Shaping a Minibinder for a YegP Family Protein

The surface of interest on the target, a YegP family protein from Pseudomonadaceae, is formed by a helix, a little of one strand and several nearby loops. It mixes nonpolar side chains with polar and charged ones. Every structure and binding outcome described here is computed, and none is measured.

Target sequence: MRARYEIHKTEGTGWFFQLKTADNQVMLRSEIYKTLSGCINGIESCREHSPYDRFYNRSDDSLRFTFHVRASNNRAISQGRECASADEREIVIGVVKRYAPIAQIMDCTN

Starting binder sequence: QSNFFWQFLPLAVKMERGNSSDEDREEFAKLFESNYDDDLVEFILELLIERTDGMSPEDKKEIKELKKTYDELKKEAKKKKQ

Co-folded model of the target and the binder:
């Protein structure tokens, strides 16, 4: 099994996606969407923007190294996994850049 | 759920920086042997192969040999079909 987007329902009326590796490590987690179609559009936006480093915002907070992927309109698409160092974060970003543009969607809402 | 990726990550950083010890290489090989059928192993090996500029000659040789072993193990796994 390869890296994939999983679509999940919240307990309320929302949907979100995660980009996961084959060993079920969450690399990206999206915002909550009000509709399934909004969530799918979010995945397409993630595919479109994830190849290009300019859409990655890095945030360093004393021993906590995070990032998120933004669309060209500055809206956050998804949050990356927290890392212990900037170098580790760059490897995680490399994983995201490789798989996010091409990962298949798995609907986990049922 | 495996945390193998997070164990691999600091070791990969040391290899890219040329800062691996013999113990680091041993641990890397152990993680590889225990997780070789995970597709992240392939990604990490390919990443390290592409980013060899800072690696020691020992690490370059190690990464090449692990990639070869990985390819052989994947080939054998495909042949073991019911």
């Amino acid at each position: 099994m390869r890296a994939r987007y999983e679509i999940h329902k919240t307990e309320g009326t929302g949907w979100f996606f995660q980009l996961k590796t084959a060993d079920n490590q969450v690399m990206l987690r999206s915002e909550i969407y009000k509709t399934l179609s909004g969530c799918i559009n979010g995945i397409e936006s993630c595919r479109e923007h994830s190849p290009y480093d300019r859409f990655y915002n890095r945030s360093d907070d004393s021993l906590r190294f995070t990032f998120h992927v933004r669309a060209s309109n500055n809206r956050a698409i998804s949050q990356g996994r927290e890392c212990a160092s900037a170098d580790e974060r760059e490897i995680v970003i490399g994983v995201v850049k490789r798989y996010a543009p091409i990962a298949q969607i798995m609907d986990c809402t049922n | 759920q495996s945390n193998f990726f997070w164990q691999f990550l600091p070791l990969a950083v040391k290899m890219e920086r040329g800062n691996s010890s013999d113990e680091d290489r041993e641990e890397f090989a152990k993680l590889f042997e225990s997780n070789y059928d995970d597709d992240l192993v392939e990604f990490i090996l390919e990443l390290l192969i592409e980013r060899t500029d800072g690696m020691s000659p020992e690490d370059k040789k190690e990464i090449k040999e692990l990639k070869k072993t990985y390819d052989e193990l994947k080939k054998e796994a495909k042949k073991k079909k019911q």

The starting binder, a helical protein of 82 residues, cannot be placed on the target with confidence. Each round edits the baseline, the best design so far, and only an improvement replaces it. Residues belong to the binder unless identified as the target's.

Round 1 makes Phe43Ala in helix 3, and the predicted consequence is stronger binding. The binder now takes a definite position, with Ala43 against target Tyr99. The phenyl ring may have been too bulky to let the helix approach, whereas a methyl group fits. Ala43 is carried forward.

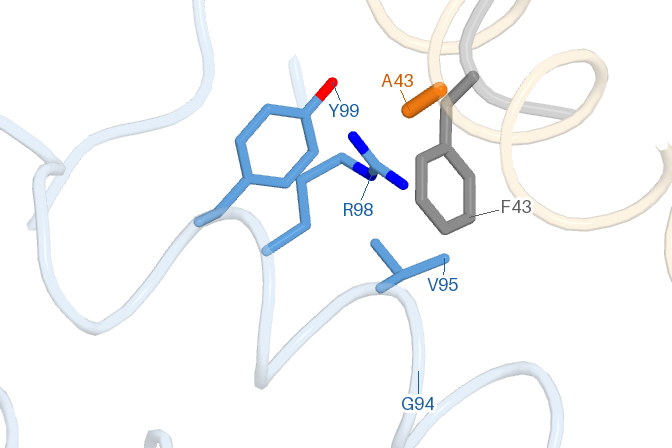
Phe43Ala, with the old side chain gray, the new one orange, and target Gly94, Val95, Arg98 and Tyr99 blue. Here and below, any dashes link polar atoms that lie close in one sampled model; the text goes by what most predictions agree on, which may be fewer bonds.

Round 2 tries Asp38Asn in helix 3: modelled binding holds steady versus the baseline. Asp38 only grazes target Ala22 and Asp23, and Asn38 grazes just the latter, so the charge seems to matter little. The edit is dropped.

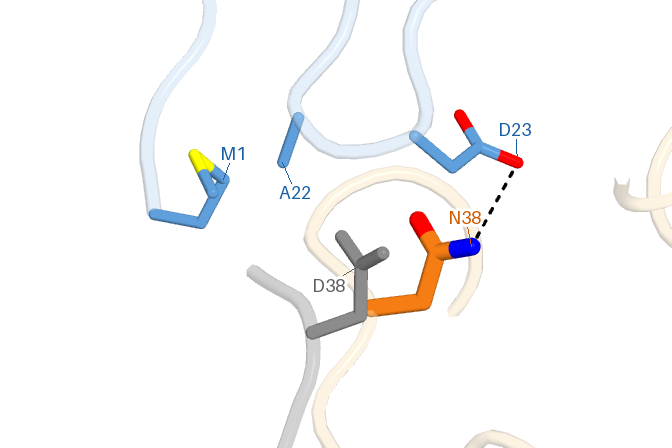
Asp38Asn beside target Met1, Ala22 and Asp23.

If Phe5Leu is made in helix 1, as in round 3, binding is expected to be comparable. Phe5 lies against target Thr21, Val92 and Val95, and its backbone hydrogen-bonds to target Asp23. Leucine trades these for contact with target Gln25. A new salt bridge from Glu42 to target Arg98 may offset the loss. Phe5 stays.

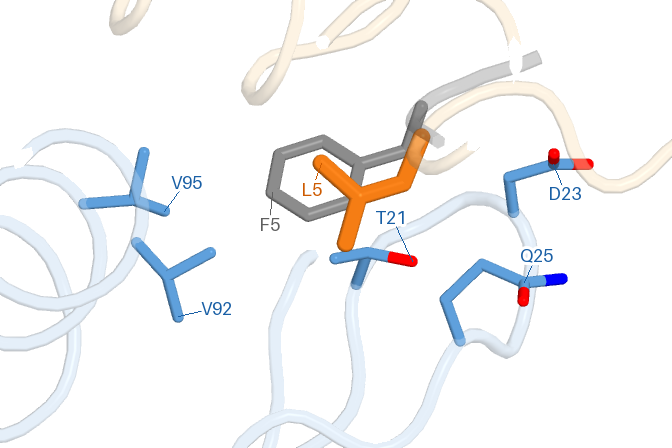
Phe5Leu among target Thr21, Asp23, Gln25, Val92 and Val95.

Round 4 combines Leu9Val + Glu16Gln + Glu50Leu + Arg51Met, with preserved binding as the computed result. In helix 1, the shorter Val9 keeps target Glu88 and Ile91 but loses target Val92, while position 16 remains marginal. Leu50 gives up a salt bridge to target Arg98, and Met51 settles against target Ile91. Gains and losses may cancel, and none of the edits is kept.

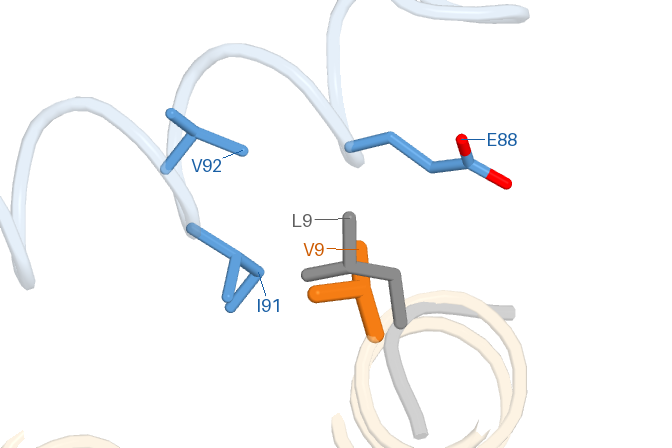
Leu9Val beside target Glu88, Ile91 and Val92.

Round 5 pairs Asp38Asn + Asp39Glu in helix 3: predicted binding stays level with the baseline. Asn38 hydrogen-bonds to target Asp23, and the longer Glu39 reaches target Ala22 and the backbone of target Ala3, while Leu9 loses target Val92. Added hydrogen bonds need not bring a net gain, since polar groups must give up water to form them. The baseline stands.

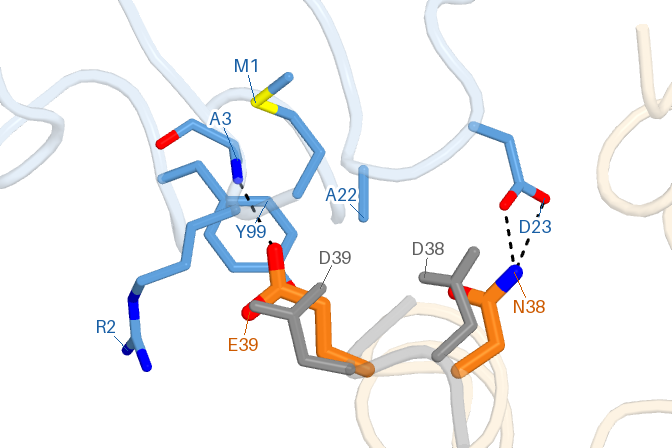
Asp38Asn + Asp39Glu near target Ala3, Ala22, Asp23 and Tyr99.

With Glu16Gly + Asp39Tyr in round 6, binding is expected to be far poorer. Glu16 had brushed target Ile91, and the Asp39 backbone had bonded to target Tyr99; now no reliable complex emerges. Glycine may loosen helix 1, or tyrosine may crowd the interface, but the effects cannot be separated. Both edits are discarded.

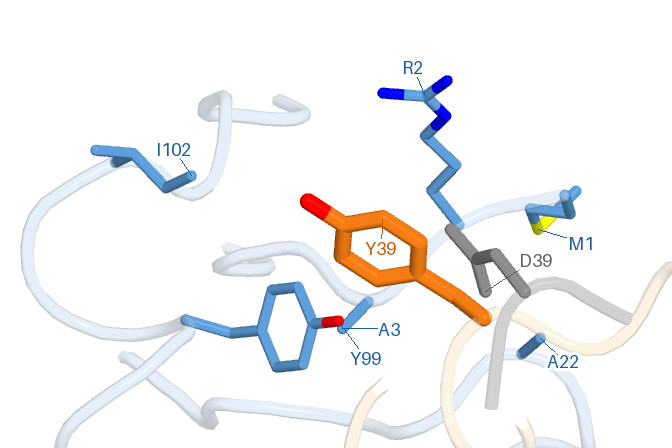
Asp39Tyr with target Arg2, Ala3, Ala22 and Tyr99.

Round 7 makes Trp6Ser + Leu40Glu, which strengthens predicted binding. In helix 1, Trp6 had rested on target Gln25 and Arg81, whereas the small Ser6 hydrogen-bonds to target Asp23. In helix 3, position 40 leaves target Thr21 and Val95 for target Ala3, Ala22 and Tyr99, with the glutamate accepting a hydrogen bond from the target's Ala3 backbone. Phe5 also gains target Met27, and Phe8 gains target Ile91. The pair appears to reseat the binder, and both edits are kept.

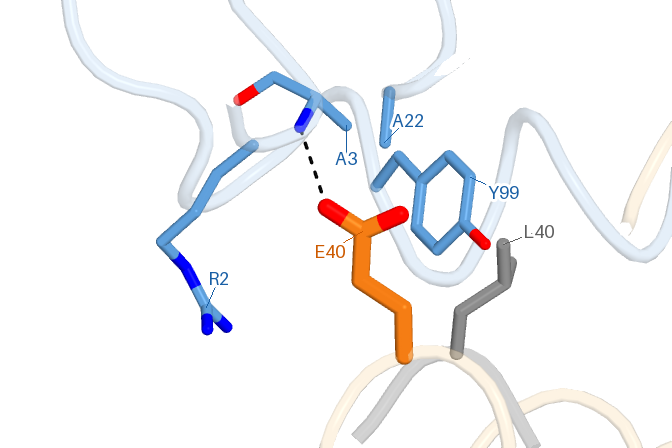
Leu40Glu near target Arg2, Ala3, Ala22 and Tyr99, with the old binder laid onto the new pose.

Round 8 tests Phe32Met in helix 2: modelled binding deteriorates versus the baseline. Neither side chain makes lasting contact with the target, and a new contact between Val13 and target Ile91 does not explain the decline. The ring may support the binder's own fold, and it is retained.

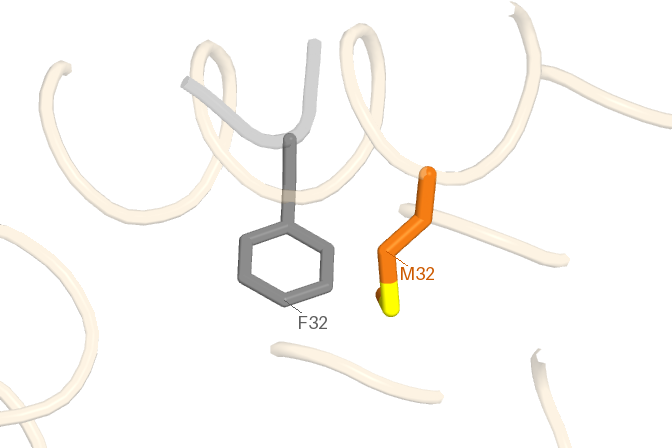
Phe32Met, with the old binder laid onto the new pose and no target residue close enough to draw.

If Glu50Asp is made in helix 3, as in round 9, predicted binding is comparable. Both acids form a salt bridge with target Arg98, whose long, flexible side chain can plausibly meet either. Glu50 stays.

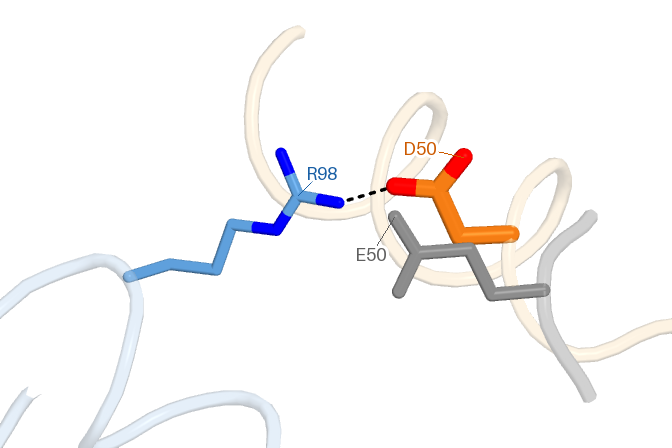
Glu50Asp beside target Arg98.

Round 10 combines Asn3Gly + Phe5Leu + Arg17His + Leu47Ala, and the computed consequence is greatly weakened binding. The binder no longer docks with confidence. Asn3 was peripheral, but Phe5 had covered target Thr21, Gln25, Met27 and Val95. Arg17 had bonded to target Ser85 and Asp87, and Leu47 had lain on target Gly94 and Val95. Phe5Leu alone was tolerated on an earlier baseline, so the damage may come from trimming several contacts together. All are discarded.

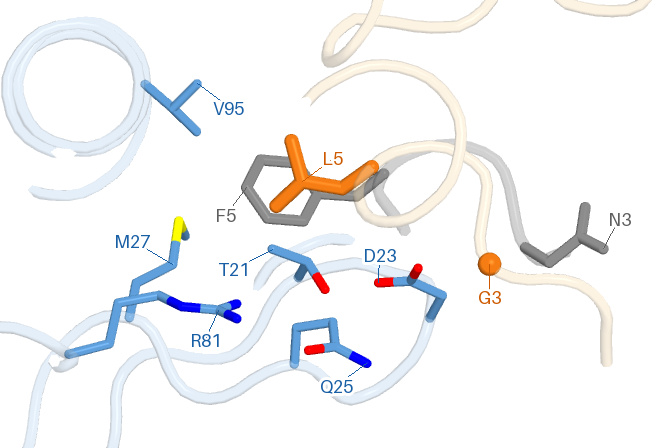
Asn3Gly + Phe5Leu with target Thr21, Asp23, Gln25, Met27, Arg81 and Val95.

Round 11 introduces Pro10Ser + Val41Gly + Leu47Val + Ile63Val: predicted binding improves over the baseline. Of these positions only 47 touches the target, shifting from target Gly94 and Val95 to target Ile91 and Gly94. A glycine leaves room on a helix surface that a compact nonpolar group can occupy. Removing proline may also regularize helix 1, where several contacts rearrange. No single edit can be credited, and all four are carried forward.

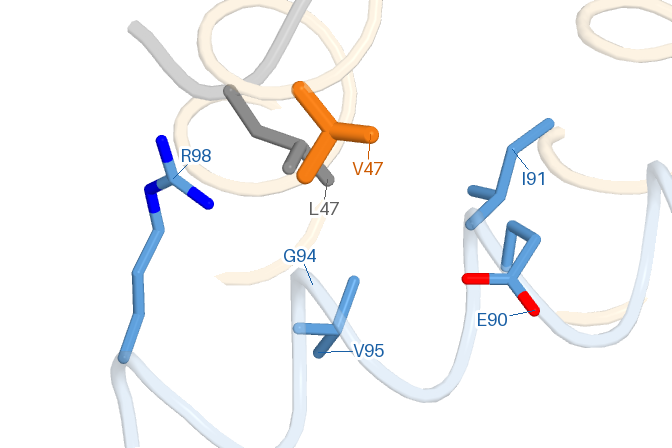
Leu47Val against target Glu90, Ile91, Gly94, Val95 and Arg98.

With Leu9His in round 12, binding is expected to be much poorer. Leu9 had rested on target Ile91 and Val92, and with histidine the binder's placement becomes uncertain. A polar ring probably suits these aliphatic side chains badly, which fits the tolerance of valine among the edits of round 4. Leu9 stays.

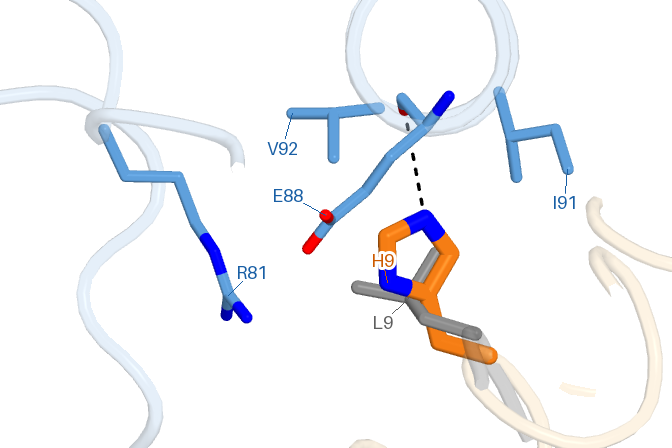
Leu9His near target Arg81, Glu88, Ile91 and Val92.

Round 13 makes Phe5Glu + Arg51His, which sharply weakens modelled binding. No dependable complex remains. Phe5 had nestled among target Thr21, Gln25, Met27, Arg81 and Val95, and Arg51, in a loop, had paired with target Asp87. Burying a charge in place of the ring is probably costly, though the lost salt bridge may contribute. Neither edit is kept.

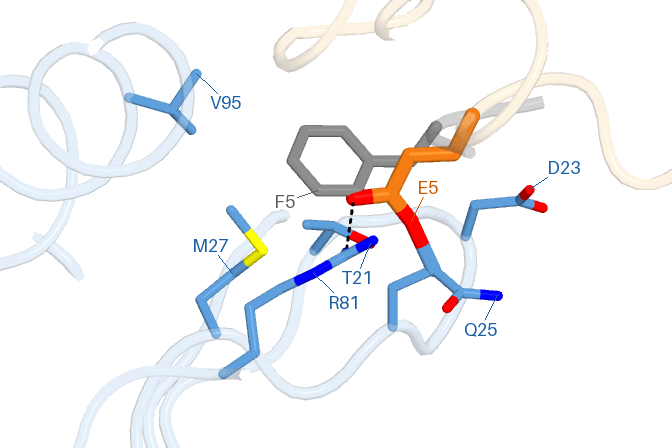
Phe5Glu among target Thr21, Asp23, Gln25, Met27, Arg81 and Val95.

Round 14 tries Asp22Glu in helix 2: computed binding improves over the baseline. Neither acid holds a contact with the target, but Asp37 gains a salt bridge to target Arg2. The effect is presumably indirect, perhaps reflecting glutamate's greater preference for helices. Glu22 joins the baseline.

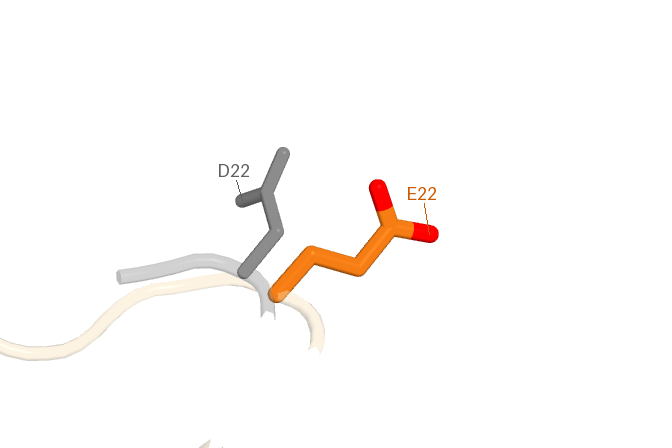
Asp22Glu, with no target residue close enough to draw.

If Asp39Ser is made, as in round 15, binding is predicted to be similar. Serine only skims target Ala22 and Tyr99, and the salt bridges from positions 37 and 39 to target Arg2 both disappear. Those bridges therefore seem dispensable, a caution against crediting one with the previous gain. Asp39 stays.

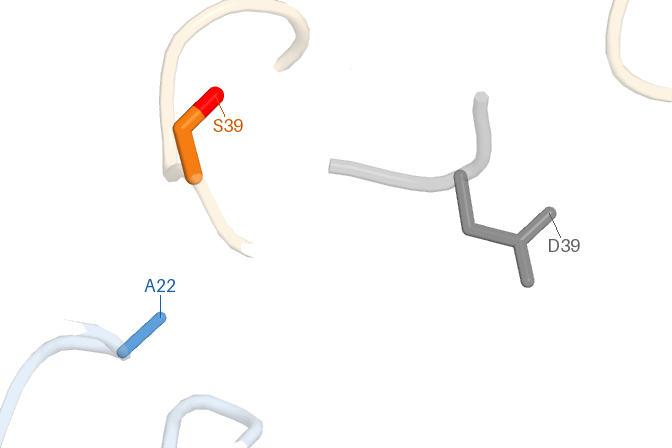
Asp39Ser beside target Ala22, with the old binder laid onto the new pose.

Round 16 makes Arg25Lys in helix 2, and the predicted consequence is weaker binding. Neither residue engages the target, yet Asp37 loses its bridge to target Arg2, and Glu46 no longer lies against target Arg98. Arginine may help brace the binder internally, and it is retained.

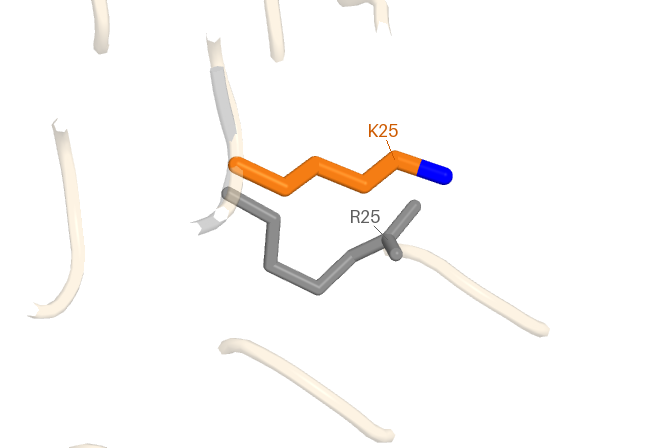
Arg25Lys, with no target residue near enough to show.

Round 17 pairs Asn19Glu + Asp71Lys, in a loop and helix 4 respectively: modelled binding improves over the baseline. Neither position has a lasting target contact before or after, so the contacts offer no explanation. Both edits are kept.

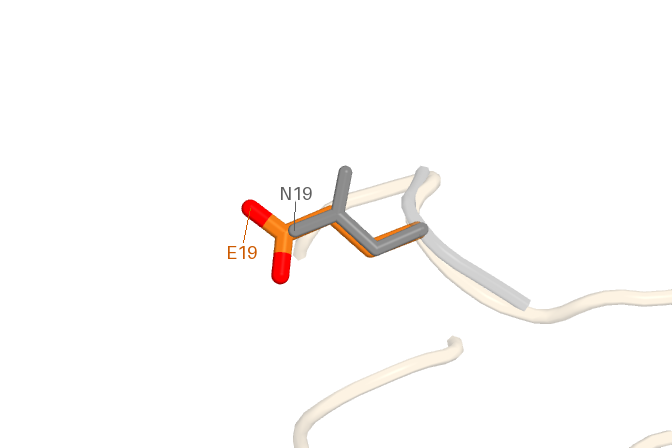
Asn19Glu, with no target residue within drawing range.

With Glu40Trp in round 18, binding is expected to be poorer. Tryptophan spreads over target Ala3, Thr21, Met27, Val95 and Tyr99 but gives up the hydrogen bond to the target's Ala3 backbone. Meanwhile Phe5, Phe8 and Val47 lose target Arg81, Ile91 and Val95 respectively. The large ring seems to gain its contacts at the expense of others, and Glu40 stays.

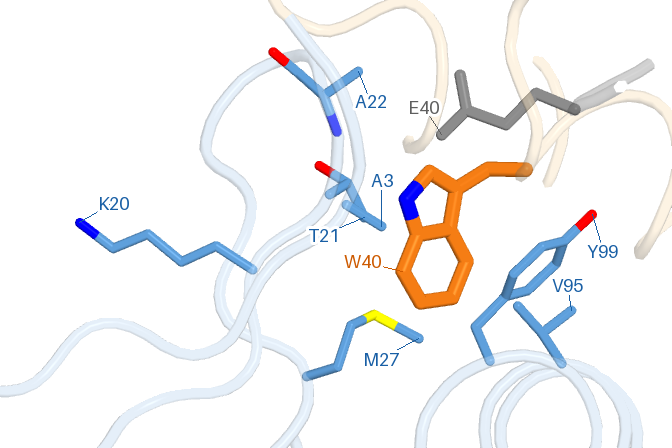
Glu40Trp among target Ala3, Thr21, Met27, Val95 and Tyr99, with the old binder laid onto the new pose.

The best design is the baseline from round 17, carrying Trp6Ser + Pro10Ser + Asn19Glu + Asp22Glu + Leu40Glu + Val41Gly + Phe43Ala + Leu47Val + Ile63Val + Asp71Lys. It has a confidently modelled interface and is predicted to bind far better than the start.

Final binder sequence: QSNFFSQFLSLAVKMERGESSEEDREEFAKLFESNYDDDEGEAILEVLIERTDGMSPEDKKEVKELKKTYKELKKEAKKKKQ

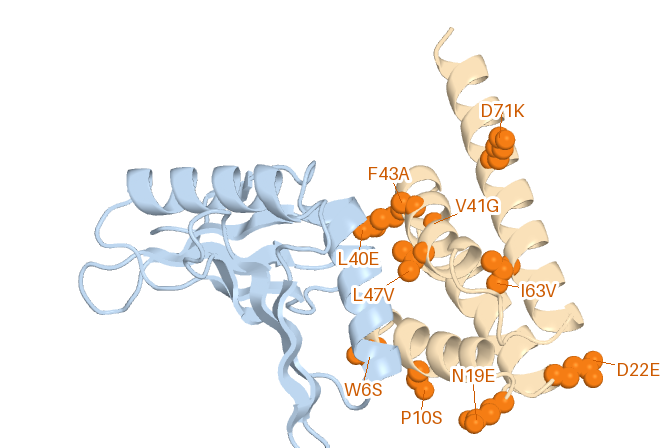
The final complex, with the target pale blue, the binder pale orange and side chains that differ from the start as orange spheres.

For this target, the predictions favor a nonpolar center supplied by binder helices 1 and 3. Phe5 covers target Thr21, Met27 and Val95, Phe8 and Leu9 meet target Ile91, and Val47 lies over target Gly94. Position 43 does better with alanine than with a large ring. Around this center they favor polar partners: Ser6 by target Arg81, Glu40 at the backbone of target Ala3, Arg17 by target Ser85 and Asp87, and Glu46 and Glu50 by target Arg98. Several of these roles rest on contacts or combined edits alone, and positions 38, 39 and 50 tolerate some substitution.

The predictions disfavor histidine at position 9, tryptophan at 40 and, less certainly, a charge at 5 or the shortening of several interface side chains at once. They also favor keeping Arg25 and Phe32 and placing glutamate at 22, although all three lie away from the target.